A binder for this site on the DUF4440 domain-containing protein from Bacteroidota has to reconcile two kinds of chemistry. The target's helices and strands present aliphatic and aromatic side chains close to lysine, arginine, aspartate and small polar residues. Covering nonpolar surface is generally favorable, but any polar group that loses its water in the process needs a new partner.

The target sequence is: MKTISSFSLLFILISSCCNNTENNMKLWKDEVIATEAEFCKSVENNGLQKAFTEFSADEVVLLRSNKLVKGKNSINDFYQNYSNANEKIKLIWEPDFVDVSISGDMAYTYGNYIFTTYDSSGIAKSDTGIFHTVWKRQQNGEWRFVWD

The starting design, a helical minibinder of 87 residues, is: SLFDKMKGMSLKQIKKLDKDIIKALRDNGATDKQLDSIRDLFGEVKKPKDKGEDDSDAIATLILALDFNLGPLFNAIEEITEEVANQ

The two are predicted to dock like this:
């Protein structure tokens, strides 16, 4: 008398799963955008070495000078000689685009950055470039980049 | 590393590196704005230093600008730097 058919229960579960996935993808895109902003602020406040080390995943790959810098420790070492420039540069960016996998485990972004240098008299010069970054959700739920 | 190579250069080597890098950038389509930025940063590296000062900040800033602005050409920049360092 009160038995729900197997087809009706399956339909209910499928409909709920699809709605949750769509809502979750919007939330996850917003998380990645916020993480990009935190990363950008960390470069400004803490410098390239600390920011790129902290926001990278353990198995990160950084493409620089047509070579691959692999692993968080190698990123830290890559930037160690450039801490002297922290007060001579400014790097600002914001993603123009973000997309997240259906499962919420990977995302990618791209956009423009502005790179500014300051000479010894404090005169600024700026140039723009394009970034594209791949992010992976860590076990603690935070986003860290795995490719940049 | 490129930093270590530049840090070890004499002023004469830095002046040659400046000319060679600017020529390579111009020949490969760098904009006037990019060239002006790089020229100014080389100027900072070439400035006379007081006793006890070094050029580490200026060298680091120059290399970051080359990396961020000129990624496709960076292998050529490394090769030019190595050649000048060996003179």
């Amino acid at each position: 008398m009160k038995t729900i058919s197997s087809f009706s229960l399956l339909f209910i579960l499928i409909s709920s799963c699809c709605n949750n996935t769509e809502n979750n993808m919007k939330l996850w895109k917003d998380e990645v955008i916020a993480t990009e902003a935190e990363f950008c602020k960390s470069v400004e406040n803490n410098g390239l070495q600390k920011a790129f080390t902290e926001f990278s995943a353990d198995e990160v790959v950084l493409l620089r000078s047509n070579k691959l810098v692999k692993g968080k420790n190698s990123i830290n070492d890559f930037y160690q000689n450039y801490s002297n420039a922290n007060e001579k540069i400014k790097l600002i960016w914001e993603p123009d685009f973000v997309d997240v996998s259906i499962s919420g485990d990977m995302a990618y972004t791209y956009g423009n950055y502005i790179f500014t240098t300051y000479d010894s008299s404090g005169i600024a010069k700026s140039d723009t470039g394009i970034f594209h970054t791949v992010w992976k959700r860590q076990q603690n739920g935070e986003w860290r980049f795995v490719w940049d | 590393s490129l930093f270590d190579k530049m840090k070890g250069m004499s002023l004469k080597q830095i002046k040659k590196l400046d000319k060679d890098i600017i020529k390579a950038l111009r020949d490969n389509g760098a904009t006037d704005k990019q060239l002006d930025s790089i020229r100014d940063l080389f100027g900072e590296v070439k400035k006379p230093k007081d006793k006890g000062e070094d050029d580490s900040d200026a060298i680091a800033t120059l290399i970051l600008a080359l990396d961020f602005n000129l990624g496709p050409l960076f292998n050529a920049i490394e090769e030019i730097t190595e050649e000048v360092a060996n003179q």

All structures and outcomes described here are computed, and none has been measured in an experiment. In the starting model, helix 4 of the binder lays A60, T61, I63, L64 and F68 across a target surface that includes L48, Y82, L91, Y113, F115 and T117. Helix 3 meets the more polar stretch from target T117 to D127, and helix 5 lies beside target S65 and K67. Each round mutates the best design so far and is judged against it.

Round 1 introduces T61I, and predicted affinity falls sharply. Binder T61, in helix 4, rests against target K88 and T117. Isoleucine keeps the branched shape but replaces the hydroxyl with a larger, nonpolar group, which may suit these polar neighbors poorly. The variant has no reliably modelled binding mode, so its new contacts are unknown.

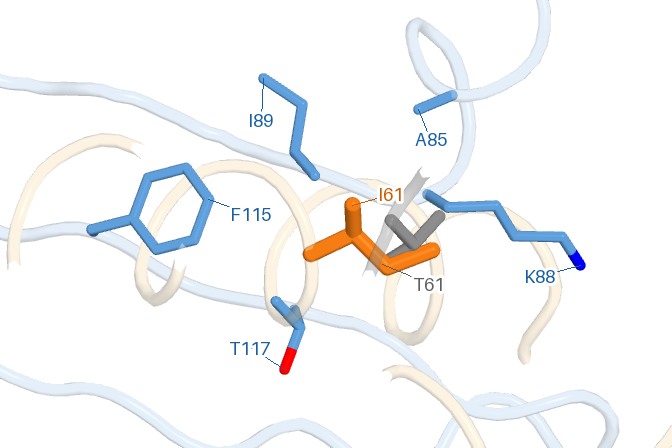
T61I laid onto the earlier design's pose, with the old side chain in gray, the new one in orange and target residues, including K88, I89 and T117, in blue. Only one of the repeated predictions is pictured each time, with dashes for its possible hydrogen bonds; the text follows the consensus of the predictions, so the two can differ.

In round 2, F3R/A60D underperforms in silico. Binder F3 in helix 1 touches target N81 and Y82, while binder A60 sits against Y82 and A85. Placing two charges around the same aromatic ring plausibly carries a desolvation cost, but the variant cannot be positioned with confidence, and the two effects cannot be separated.

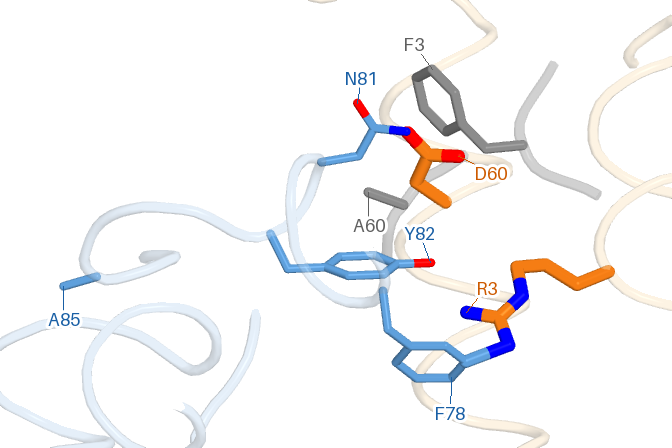
F3R/A60D beside target F78, N81, Y82 and A85.

Round 3 tests A60Y, which is predicted to be damaging. The binder's alanine needs room for only a methyl group beside target Y82 and A85. No dependable complex emerges with tyrosine, but a shortage of space would fit both this result and that of the variant carrying aspartate here.

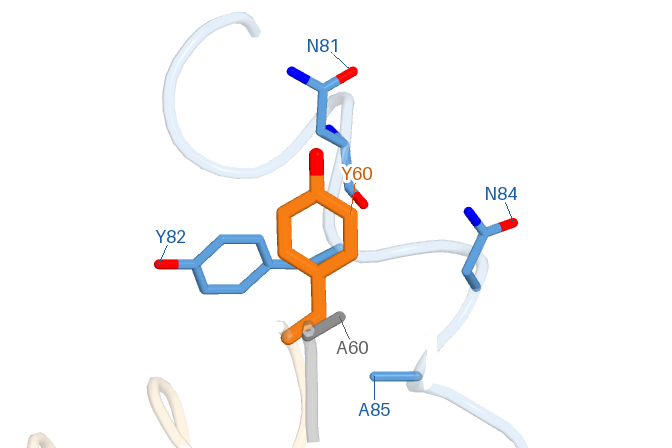
A60Y with target N81, Y82, N84 and A85.

The helix 3 pair S37I/D40T, in round 4, is predicted to be tolerated, with no clear gain or loss. Binder S37 gives up a hydrogen bond to target D127, binder D40 gives up a salt bridge to target K125, and their replacements only graze the surface. Binder D36 now pairs with K125 and binder K33 leans on D127, which may compensate, although a few helix 4 contacts also disappear. The mutations are not carried forward.

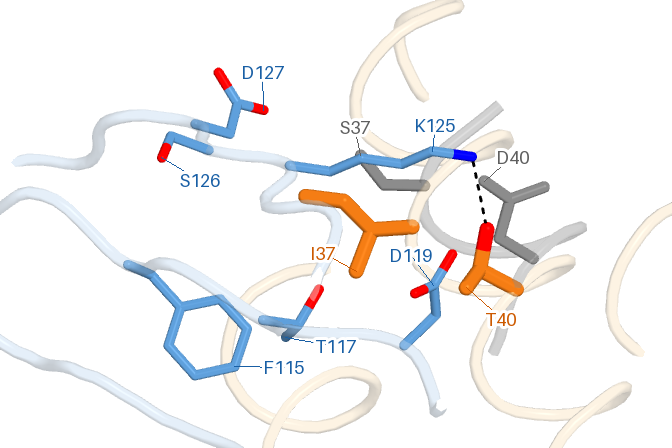
S37I/D40T near target T117, D119, K125, S126 and D127.

With F68L in round 5, predicted affinity falls. Binder F68 nestles among target L48, L91, Y113 and F115, and its backbone forms a hydrogen bond to Y113. Leucine is also hydrophobic, but it is smaller and lacks a flat ring, so it probably fills this partly aromatic pocket less well. Its actual placement remains uncertain.

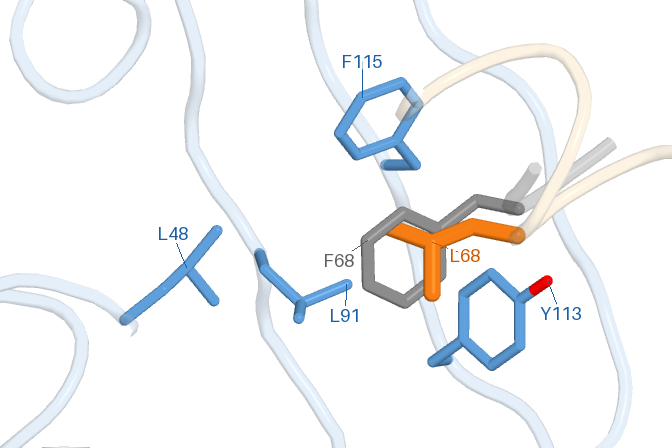
F68L among target L48, L91, Y113 and F115.

Round 6 combines S37P/L64E and is predicted to be severely damaging. Proline removes the binder's hydroxyl facing target D127 and may distort helix 3. Glutamate puts a charge where binder L64 meets the nonpolar surfaces of target L48 and Y82. Either could account for the loss, and there is no trustworthy model of the complex to distinguish them.

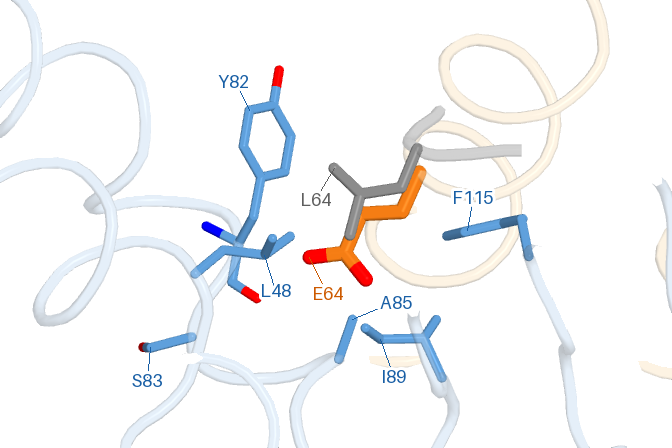
L64E laid onto the earlier design's pose, near target L48, Y82, I89 and F115.

In round 7, S37A/L64T underperforms in silico by a wide margin. Alanine suits a helix but cannot keep the side-chain hydrogen bond to target D127, and threonine offers target L48 and Y82 a shorter, more polar partner. The new contacts are unresolved. Since the binder tolerates losing S37 in round 4, L64T is the likelier cause, though it is not tested alone.

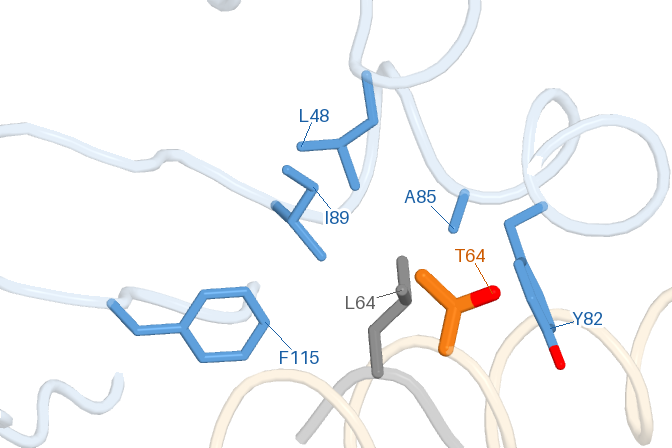
L64T superimposed on the earlier design's pose, with target L48, Y82, A85, I89 and F115.

Round 8 brings F3H/A65S, and predicted affinity drops. Histidine presents a smaller, more polar ring where binder F3 meets target N81 and Y82. Serine adds a hydroxyl where binder A65, in helix 4, lightly brushes target F115 and T117. The added polarity may be unwelcome at either site, but the variant's placement is too uncertain to say which.

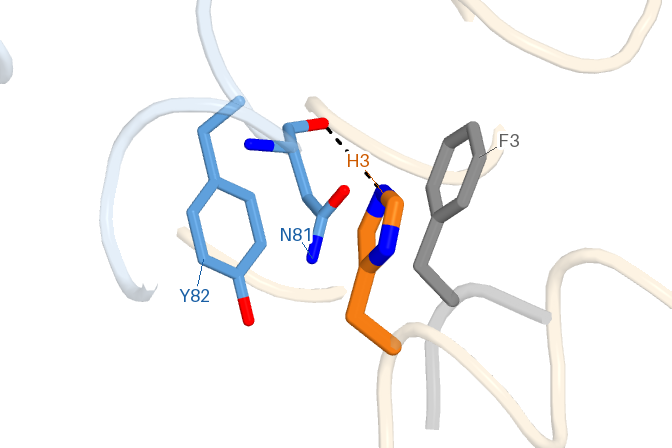
F3H next to target N81 and Y82.

F74S, in round 9, leaves predicted affinity about the same. Binder position 74, in helix 5, touches the target loop residue S65 with either side chain, and binder L64 gains a contact with target F115. A large ring apparently adds little against this small polar partner. The starting design remains the best design so far.

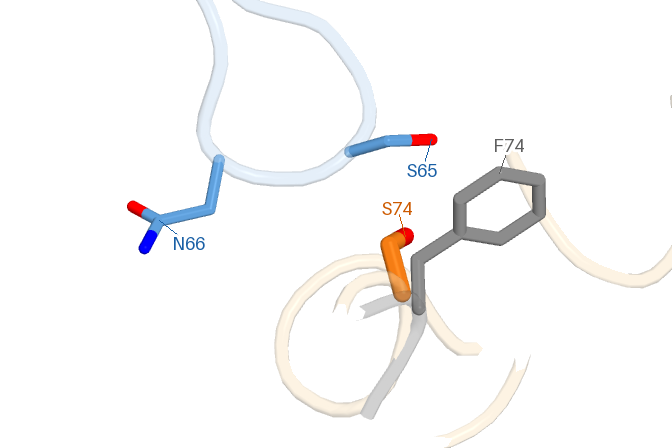
F74S beside target S65 and N66.

Round 10 makes the single mutation A65G, which is predicted to be highly damaging. The slight contact of binder A65 with target F115 and T117 hardly explains so large an effect, and the variant yields no reliable complex. Glycine makes the backbone more flexible, so it may destabilize helix 4 between binder L64 and F68.

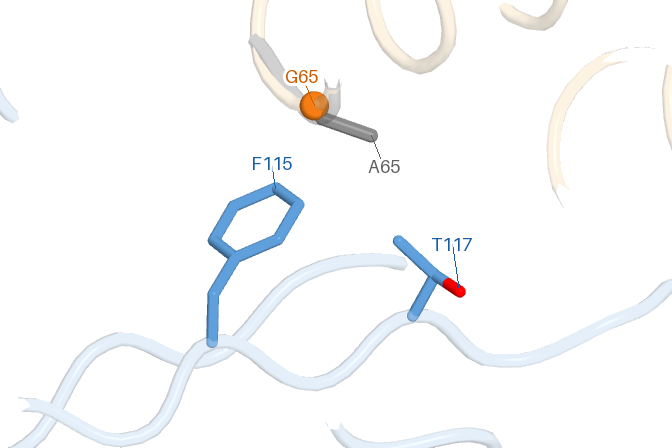
A65G near target F115 and T117.

In round 11, S37T/A76L outperforms the starting design in silico by a wide margin. Binder position 37 exchanges its hydrogen bond to target D127 for packing against target K125, perhaps helped by threonine's extra methyl group. Binder Q34 now bonds to D127 and binder L64 reaches target F115, although binder D40 comes near the like charge of target D119. Position 76, in helix 5, has no persistent target contact before or after, so any contribution probably comes through the binder's own fold. Neither mutation can be credited alone, and both are carried forward.

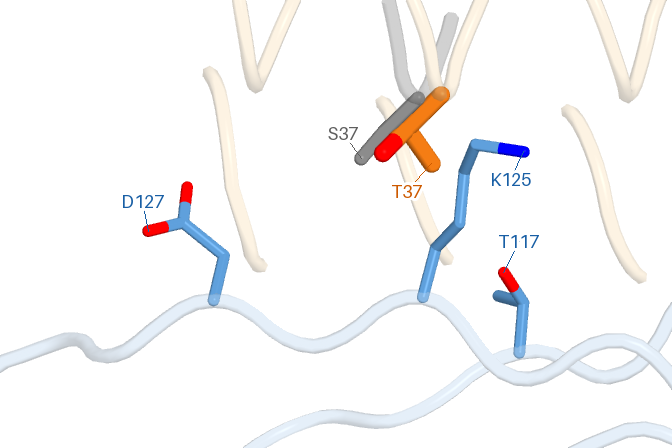
S37T with target T117, K125 and D127.

Round 12 adds Q34D/L64M to this new best design so far, and predicted affinity falls steeply. Aspartate puts a negative charge at a binder position that was hydrogen bonded to the negative target D127. Methionine substitutes a flexible, unbranched chain for the leucine lying against target L48, Y82 and F115. Repulsion and poorer fit are both plausible, but no dependable structure is available to confirm either.

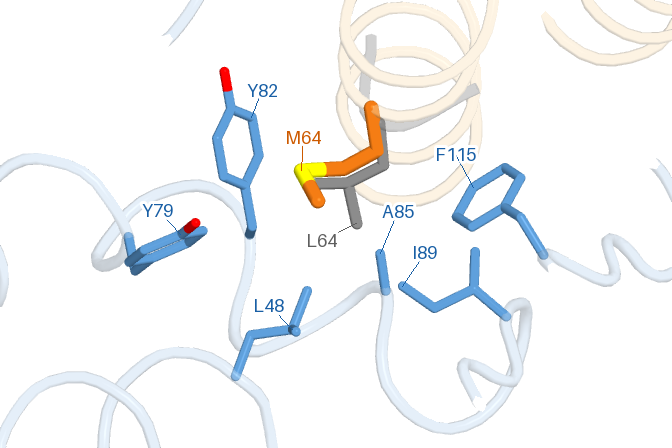
L64M among target L48, Y79, Y82, I89 and F115.

L41P/D67N, in round 13, is predicted to be strongly damaging. Binder L41 contacts target T117 from helix 3, where proline would interrupt backbone hydrogen bonding. Binder D67 forms a salt bridge with target R64, which neutral asparagine cannot reproduce. The binding mode is unresolved, and the share of each mutation is unknown.

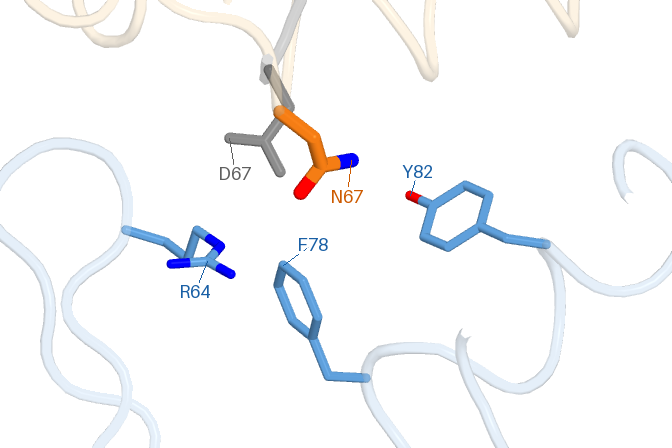
D67N laid onto the earlier design's pose, beside target R64, F78 and Y82.

Round 14 introduces S56D/F68Y, which greatly underperforms in silico. Binder Y68 keeps the contacts with target L91, Y113 and F115, including the backbone hydrogen bond, but loses target L48. Its added hydroxyl may be hard to accommodate in that pocket. Earlier in helix 4, binder D56 and D57 both lose contact with target N84. New hydrogen bonds form elsewhere, to target Y82, N86 and D127, but apparently do not offset the cost of one or both mutations.

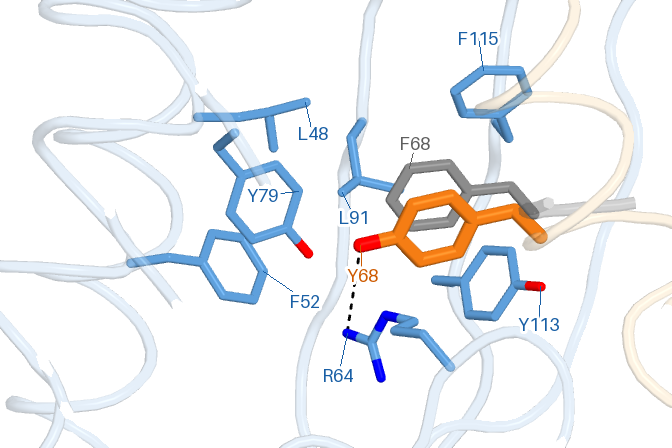
F68Y with target residues including L48, L91, Y113 and F115.

With F3A in round 15, predicted affinity declines. In the best design so far, binder F3 rests against target N81, whereas alanine makes no lasting contact. Several polar contacts rearrange, and binder L64 loses target F115. This isolated mutation suggests that the bulky ring is useful, in keeping with the paired variants carrying arginine or histidine here.

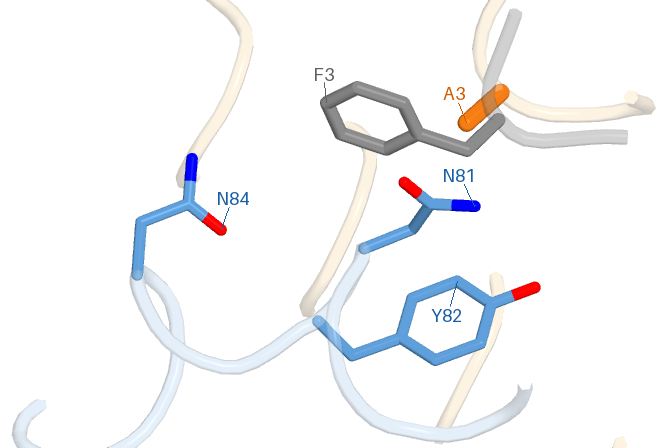
F3A near target N81, Y82 and N84.

Round 16 tests L70F, and predicted affinity rises. Neither side chain at this helix 4 position stays in contact with the target, so the effect is presumably indirect, perhaps through packing within the binder. Binder L64 trades target F115 for I89, binder D67 gains a hydrogen bond to the backbone of target S65, and binder T37 replaces Q34 as the partner of target D127. L70F is carried forward.

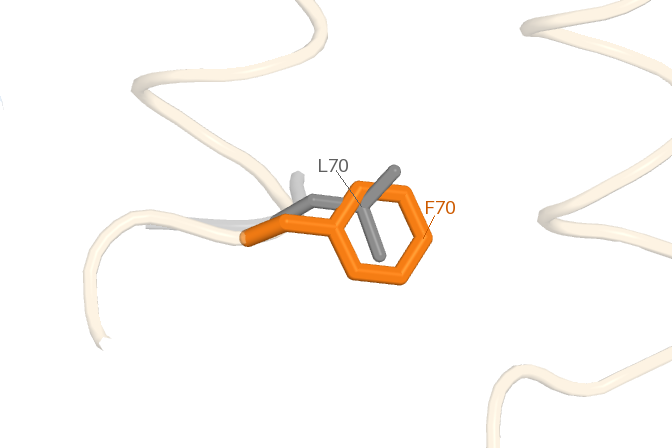
L70F in the binder, with no target residue close enough to be drawn.

In round 17, T61I is applied to this updated design and underperforms it in silico. Binder I61 retains target K88 and T117 and adds A85 and I89, while binder L64 loses its contact with I89. The larger side chain may crowd its neighbor away, which would also fit round 1. Touching more of the target does not in itself improve predicted affinity, and T61 is retained.

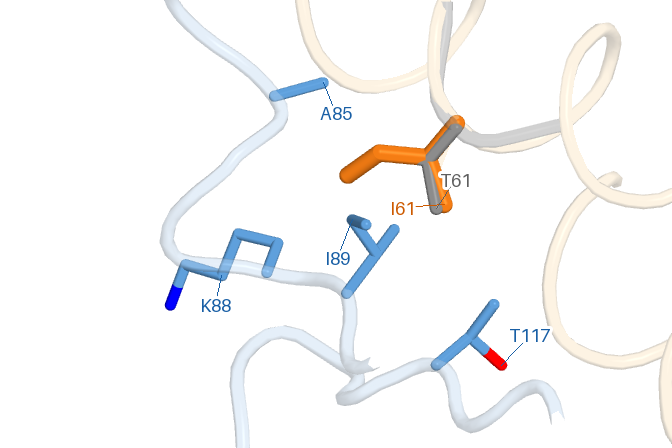
T61I with target A85, K88, I89 and T117.

The best design overall is S37T/L70F/A76L, from round 16, which far outperforms the start in silico and has a confidently modelled interface. Its sequence is: SLFDKMKGMSLKQIKKLDKDIIKALRDNGATDKQLDTIRDLFGEVKKPKDKGEDDSDAIATLILALDFNFGPLFNLIEEITEEVANQ

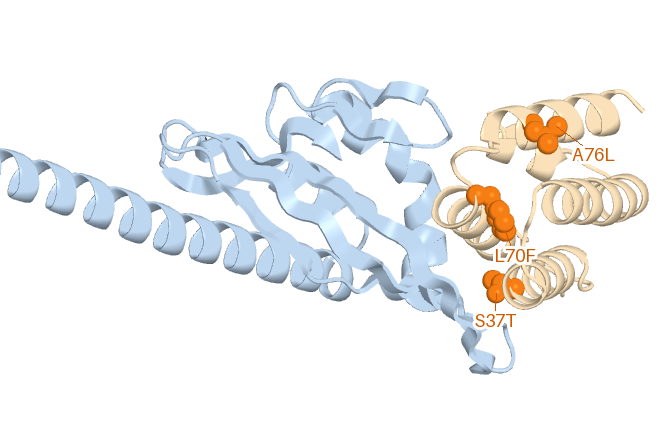
The whole final complex, with the target in pale blue, the binder in pale orange and the side chains that differ from the start as orange spheres.

The predictions favor a binder whose helix 4 fits the target's nonpolar surface closely. That means phenylalanine at binder position 68 against target L48, L91, Y113 and F115, and leucine at 64 against target L48, Y82 and I89, although the evidence for leucine comes only from paired mutations. Around these, the models prefer alanine at binder positions 60 and 65, threonine at 61 and phenylalanine at 3. At the polar margins, the best design places binder T37 against target K125 and D127, and binder D67 against target R64 and S65, while binder positions 40 and 74 appear more permissive. It also carries larger hydrophobic residues at 70 and 76, away from direct contact. The predictions disfavor extra bulk at binder positions 60 and 61, a smaller side chain at 3 or 68, and glycine at 65. Less directly, they argue against proline in helix 3 and against added charge or polarity on the binder's nonpolar face.